Mutating a minibinder against Cas2

The target is the CRISPR-associated endonuclease Cas2 from Coriobacteriales.

Target sequence: MRIVVMLRPTNRRGTKTEYTAYRKRLVTLGYSLVQPEVCIRAVPSRKTAARCLRDLEEHVPTTGSICAFCMTERQFAGVRYLVGGRDYQEERVGVRTMVEL

Starting binder: GFDYSGMSAEQARSSIAFKEAFMRLALPSVVRDGNVTREQGREIREAFTESIRALRANLRRLAS

Co-folded model of the target and the binder:
Amino acid sequence: MRIVVMLRPTNRRGTKTEYTAYRKRLVTLGYSLVQPEVCIRAVPSRKTAARCLRDLEEHVPTTGSICAFCMTERQFAGVRYLVGGRDYQEERVGVRTMVEL
Amino acid sequence: GFDYSGMSAEQARSSIAFKEAFMRLALPSVVRDGNVTREQGREIREAFTESIRALRANLRRLAS
Repeated sequence: MRIVVMLRPTNRRGTKTEYTAYRKRLVTLGYSLVQPEVCIRAVPSRKTAARCLRDLEEHVPTTGSICAFCMTERQFAGVRYLVGGRDYQEERVGVRTMVEL
Repeated sequence: GFDYSGMSAEQARSSIAFKEAFMRLALPSVVRDGNVTREQGREIREAFTESIRALRANLRRLAS
């Protein structure tokens, strides 16, 4: 299973700093920053996914919005081939540096 | 929204490709199967469409 977190910050002062901190937290939790606004984590089970989704509710940015959901590997399979294979696999373990925003 | 001005052309093209693939191949199924609501699906599509527009504008700037 994969957890997808989508970030939609506003242009308010201070929002950039808050979202940068939230993305750093996601990397610490094991998410890959596949796009500046899209973070993805592979998880072994629905039970683990449910716990991870609840953990995302902590330290949520005060402005903008965050959308988080689970999807199956089958639902994600087509997207994987278009994201640039080598870098995507390395990003699963959190080794890729964050794209500057 | 995000500021893409620091992206290389390769990064911008990769981002566009990801968002187009996600909207084409994954988003219909996650809406159909109930992983997100129909409203959430529309919001995701809107955000990605807006992002692609901004990324294409950035690619045009880099090409000049």

All structures and binding changes here are computed, and none has been measured.

Do p.Val30Ser and p.Phe48Tyr, made together in the starting binder, help or hurt?

Prediction: They hurt badly. Val30 in binder helix 1 rests against target Met71 and Gln75, and Phe48 in helix 2 against target Met6 and Val38. The mutant has no reliable placement. Both mutations bring hydroxyls to largely greasy surfaces, so either could be responsible. The starting binder remains the incumbent, the best design so far.

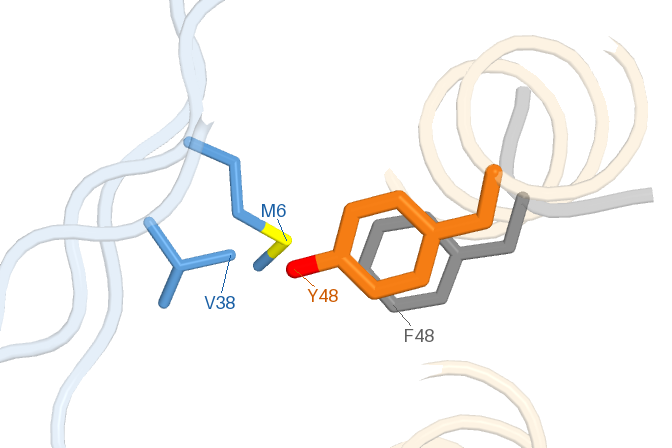
Close-up of p.Phe48Tyr with target Met6 and Val38, showing the old side chain in gray, the new in orange and target residues in blue. Throughout, dashed lines are the polar contacts of just the one model drawn; only those that persist from model to model count as bonds in the text.

Does p.Ala26Pro improve complementarity with the target?

Prediction: No, binding worsens sharply. Binder Ala26 only grazes target Met71, Gln75 and Val79, yet the mutant cannot be placed with confidence. Proline lacks a backbone amide hydrogen and probably disrupts helix 1.

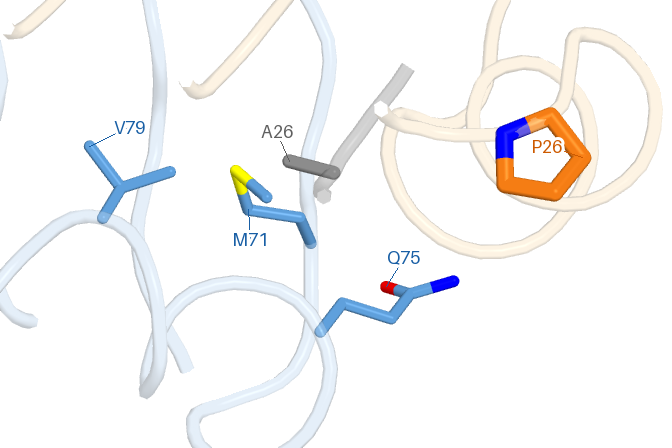
The p.Ala26Pro mutant laid onto the incumbent's pose, with target Met71, Gln75 and Val79.

Does the p.Val30Leu mutant bind more tightly than the incumbent?

Prediction: Yes, it binds more tightly. Leucine keeps valine's contacts with target Met71 and Gln75 and also reaches Phe69, plausibly filling this hydrophobic patch better. Binder Glu46 gains a salt bridge to target Arg8, although some packing on target Val79 and Leu82 is lost. This mutant becomes the incumbent.

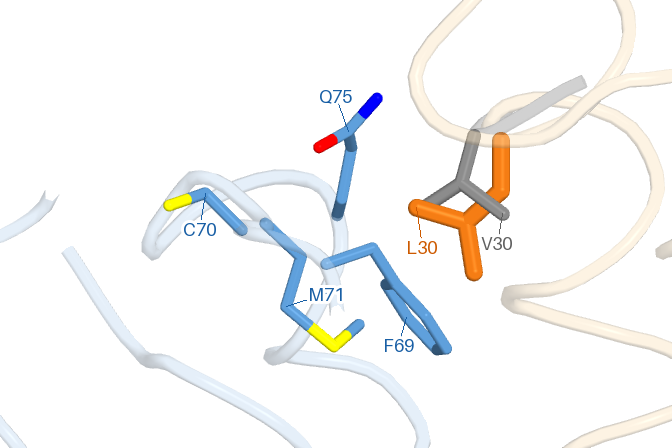
Close-up of p.Val30Leu with target Phe69, Met71 and Gln75.

Where does p.Ala26Leu stand relative to the incumbent?

Prediction: Behind it. Leucine presses on target Met71, Gln75 and Val79, where alanine made little contact. But the binder shifts, losing Asp33's hydrogen bond to target Gln75 and Leu25's contact with target Gly78. There seems to be too little room for the extra bulk.

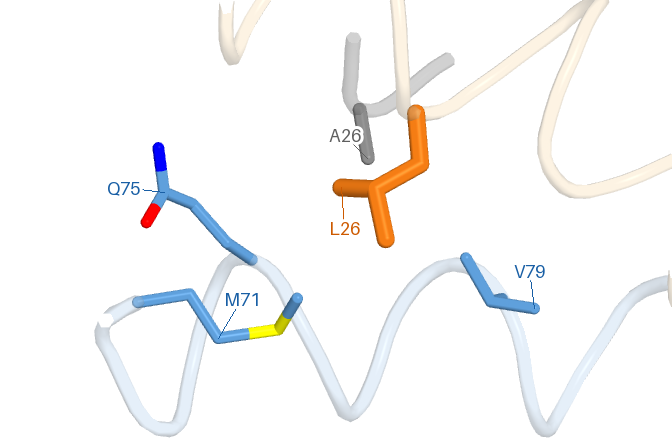
Close-up of p.Ala26Leu with target Met71, Gln75 and Val79.

Does p.Asn35Glu give the target a stronger partner?

Prediction: No, a weaker one. In the binder's connecting loop, Asn35 hydrogen-bonds to target Gln75 and the backbone of Cys70. Glutamate trades these for a salt bridge to target Arg46. Its side chain cannot donate hydrogen bonds as an amide does, and the new charge pair apparently fails to compensate.

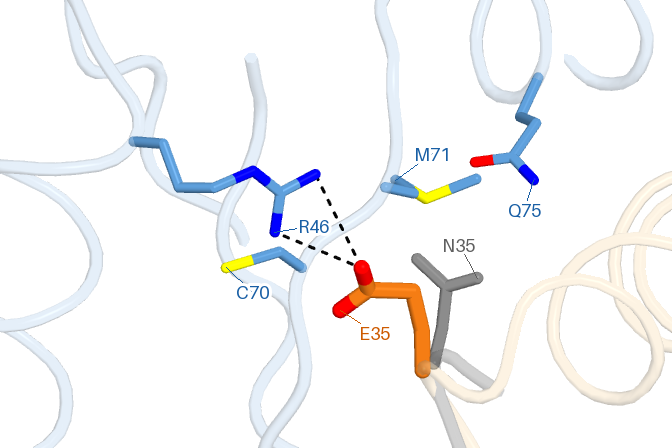
Close-up of p.Asn35Glu with target Arg46, Cys70 and Gln75.

Do p.Phe2Ala, p.Glu10Lys and p.Phe18Leu together help or hurt?

Prediction: They hurt greatly. Binder Phe2 covers target Leu7, Pro9, Pro36 and Glu37, while Glu10 has no lasting contact. Phe18 in helix 1 sits among target Gln35, Val38, Val79, Leu82 and Val83. No dependable pose remains. Leucine may underfill that pocket, but the mutations cannot be judged separately.

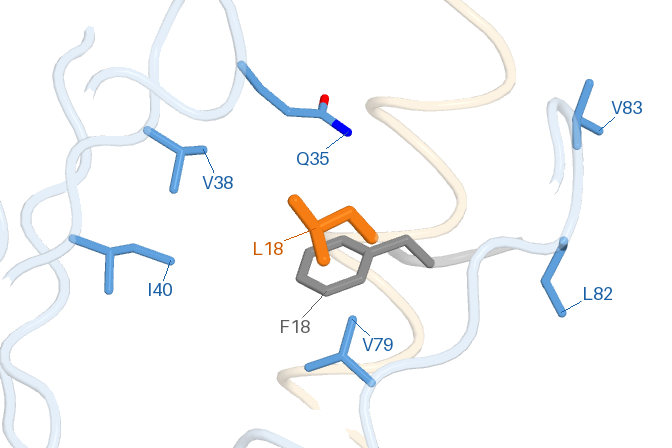
Close-up of p.Phe18Leu with target Gln35, Val38, Val79, Leu82 and Val83.

Do p.Phe2Lys and p.Val36Ser improve the fit?

Prediction: No, binding worsens greatly, and the binder's position becomes uncertain. Lysine replaces the ring lying on target Pro9 and Pro36, while serine replaces a loop valine touching target Phe69. Lost hydrophobic contact at either site could contribute.

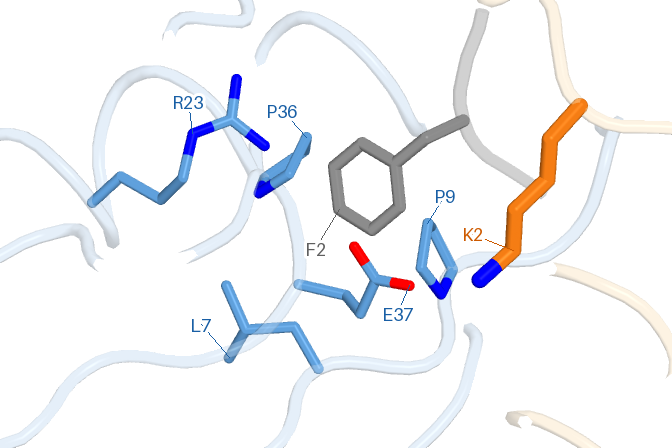
The mutant laid onto the incumbent's pose, showing p.Phe2Lys with target Leu7, Pro9, Pro36 and Glu37.

Does a mutant with p.Phe18Met and p.Asp33Ser bind more tightly?

Prediction: No, binding is much weaker, with no convincing arrangement of the complex. Flexible methionine may fill the pocket around target Val38 and Val79 less well than a ring, and serine may be too short to keep aspartate's hydrogen bond to target Gln75.

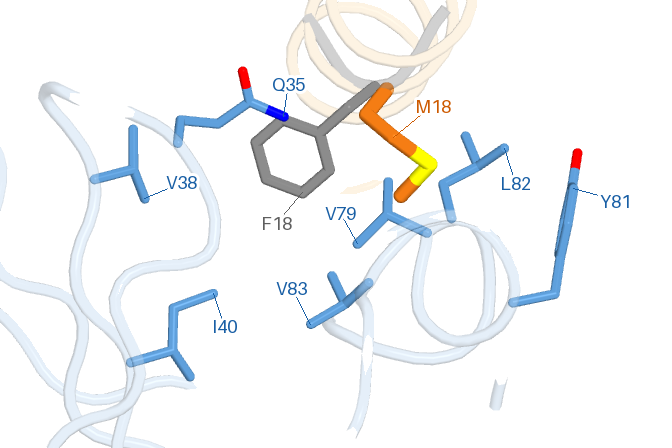
The mutant laid onto the incumbent's pose, showing p.Phe18Met with target Gln35, Val38, Ile40 and Val79.

Where does a mutant with p.Ser15Arg and p.Lys19Phe stand?

Prediction: Far behind the incumbent. In binder helix 1, Ser15 hydrogen-bonds to target Gln35, and Lys19 forms a salt bridge with target Glu37. The mutant has no trustworthy pose. Phenylalanine cannot pair with a charge, and arginine may crowd serine's site.

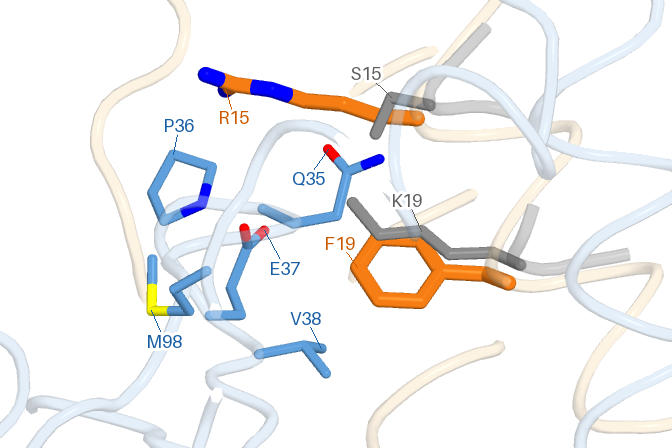
Close-up of p.Ser15Arg and p.Lys19Phe with target Gln35, Pro36 and Glu37.

Do p.Ala26His and p.Leu30Trp give the target a stronger partner?

Prediction: No, a much weaker one that cannot be placed reliably. Two rings arrive one helical turn apart, where alanine and leucine face target Met71 and Gln75. Crowding is plausible, given the result with leucine at binder position 26.

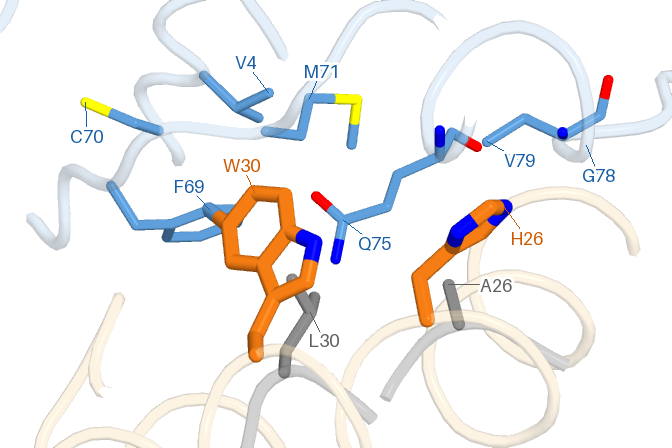
Close-up of p.Ala26His and p.Leu30Trp with target Phe69, Met71, Gln75 and Val79.

Do p.Gly1His, p.Lys19Phe and p.Asn35Glu help or hurt?

Prediction: They hurt badly. His1 loses glycine's backbone hydrogen bond to target Asn11. Phe19 touches target Gln35 and Glu37 without lysine's salt bridge, and Glu35 again swaps its hydrogen bonds for target Arg46. The binder shifts, and the accumulated polar losses probably outweigh the new contacts.

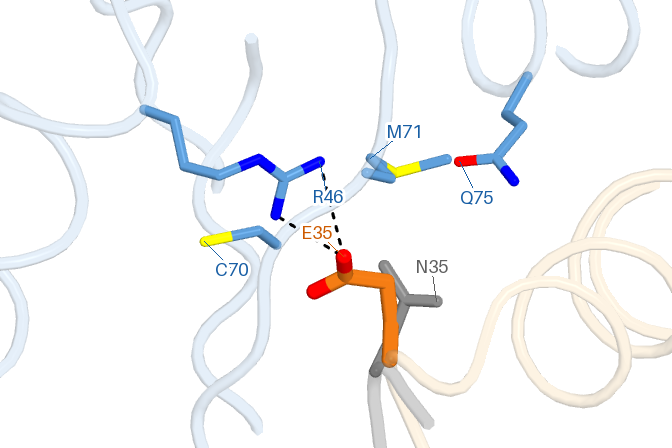
Close-up of p.Asn35Glu with target Arg46, Cys70 and Gln75.

Do p.Phe2Trp, p.Ser15Asn and p.Leu30Lys improve complementarity?

Prediction: No, binding worsens sharply, leaving the pose in doubt. Tryptophan enlarges the ring on target Pro36, and asparagine alters the hydrogen-bonding partner of target Gln35. Lysine brings charge to target Phe69 and Met71, a likely liability, though it is not tested alone.

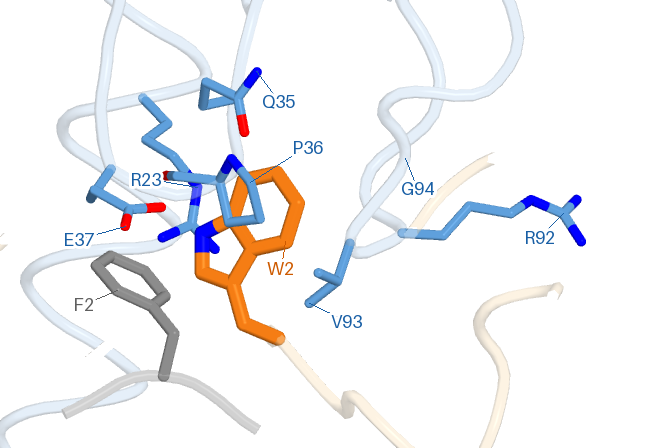
The mutant laid onto the incumbent's pose, showing p.Phe2Trp with target Gln35, Pro36 and Glu37.

Does the p.Ala17Val mutant bind more tightly?

Prediction: No, binding is essentially unchanged. Alanine in helix 1 brushes target Leu82, and valine only skims Leu82 and Val83. Neighboring binder residues gain some packing, but position 17 seems too peripheral to offer much. The incumbent stays.

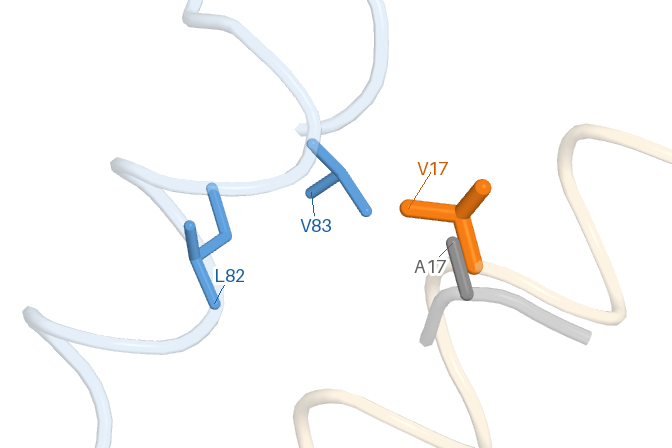
Close-up of p.Ala17Val with target Leu82 and Val83.

Where does a mutant with p.Phe2Ala, p.Phe18Trp and p.Ala47Gln stand?

Prediction: Ahead of the incumbent. Trp18 extends into the hydrophobic pocket to reach target Val34 and Ile40. Gln47 in helix 2 keeps alanine's contact with target Arg8 and adds a hydrogen bond to the backbone of target Leu7. Ala2 gives up most of phenylalanine's packing, so that ring is dispensable in this setting. No one mutation can take the credit, and all three pass into the new incumbent.

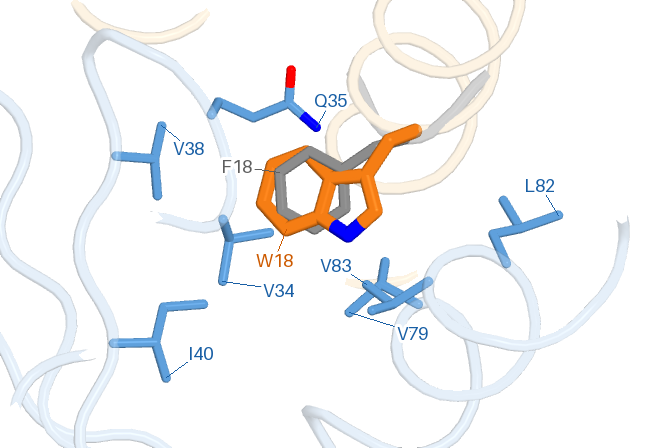
Close-up of p.Phe18Trp with target Val34, Gln35, Val38, Ile40 and Val79.

Do p.Ser14Ala and p.Gln47Ala give the target a stronger partner?

Prediction: No, a far weaker one. Binder Ser14 has no stable contact, and alanine there only grazes target Gln35. Ala47 loses the hydrogen bond to target Leu7, and binder Glu46 loses its salt bridge to target Arg8. This suggests that glutamine matters, although position 14 may contribute.

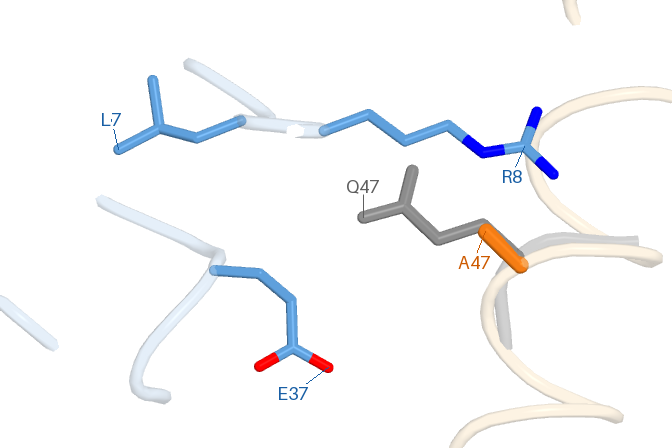
Close-up of p.Gln47Ala with target Leu7, Arg8 and Glu37.

Does p.Ala17Met help or hurt?

Prediction: It hurts. Methionine, like alanine, only brushes target Leu82, while binder Phe22 loses contact with target Met71. Extra size again buys little here, but the contacts do not clearly explain the decline.

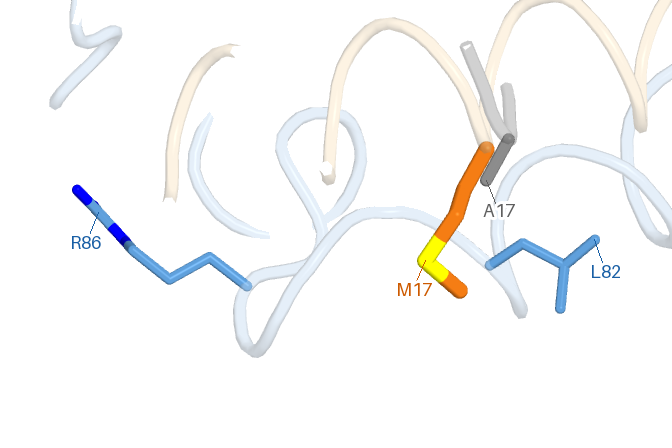
Close-up of p.Ala17Met with target Leu82 and Arg86.

Do p.Leu25Asn and p.Ile44Phe improve the fit?

Prediction: Yes, binding improves. Asn25 in helix 1 keeps leucine's contact with target Gly78 and adds a hydrogen bond to its backbone. Phe44 in helix 2 retains isoleucine's packing on target Met6 and Phe69 and reaches Cys67. Either or both may outweigh binder Phe22's lost contacts with target Met6 and Met71. The pair is carried forward.

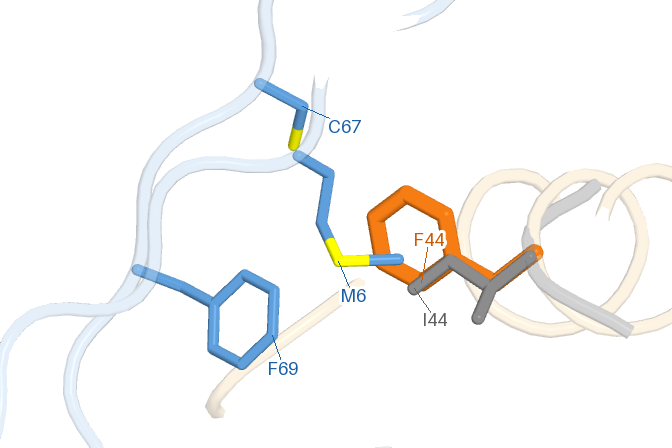
Close-up of p.Ile44Phe with target Met6, Cys67 and Phe69.

Does a mutant with p.Phe22Gln and p.Leu30Tyr bind more tightly?

Prediction: No, binding is much weaker, and no credible pose emerges. Glutamine puts a polar group where phenylalanine meets target Val79, and tyrosine may be too bulky for leucine's place on target Phe69 and Met71. The incumbent stays.

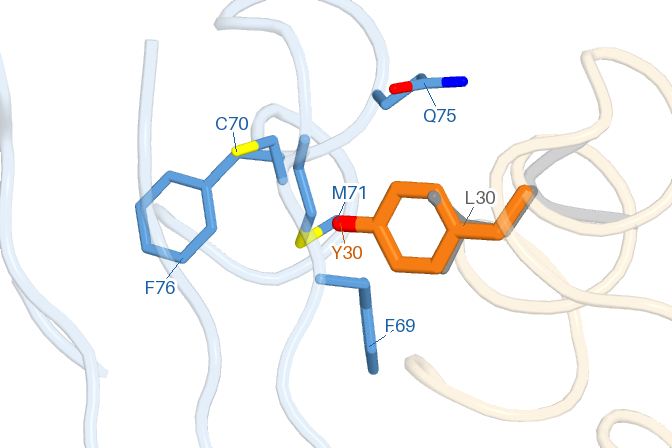
The mutant laid onto the incumbent's pose, showing p.Leu30Tyr with target Phe69, Met71 and Gln75.

The best design overall carries p.Phe2Ala, p.Phe18Trp, p.Leu25Asn, p.Val30Leu, p.Ile44Phe and p.Ala47Gln. It is predicted to bind far better than the starting binder, with a confidently modelled interface.

Final binder: GADYSGMSAEQARSSIAWKEAFMRNALPSLVRDGNVTREQGREFREQFTESIRALRANLRRLAS

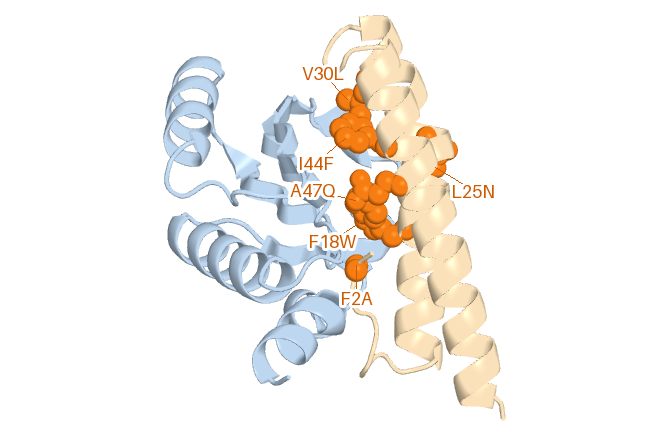
The final complex, with the target in pale blue, the binder in pale orange and side chains that differ from the start as orange spheres.

For this target, the predictions favor a hydrophobic center edged with polar contacts. The center calls for a large aromatic at binder position 18, against target Val34, Val38, Ile40 and Val79, and leucine at 30, against target Phe69 and Met71. The best design also places phenylalanines at 22, 44 and 48 and valine at 36, covering target Val79, Met6, Cys67, Phe69 and Val38.

Around the edge, they favor amide side chains at binder positions 25, 35 and 47, which hydrogen-bond to the target backbone at Gly78, Cys70 and Leu7. Binder Ser15, Lys19 and Asp33 are worth keeping as partners for target Gln35, Glu37 and Gln75. Apart from Leu30 and Asn35, these preferences rest on combined mutations and modelled contacts.

The predictions argue against proline or bulk at binder position 26, glutamate at 35 and methionine at 17. Less certainly, they also disfavor shrinking position 18, putting polar or aromatic residues at 30, and removing the charge at 19.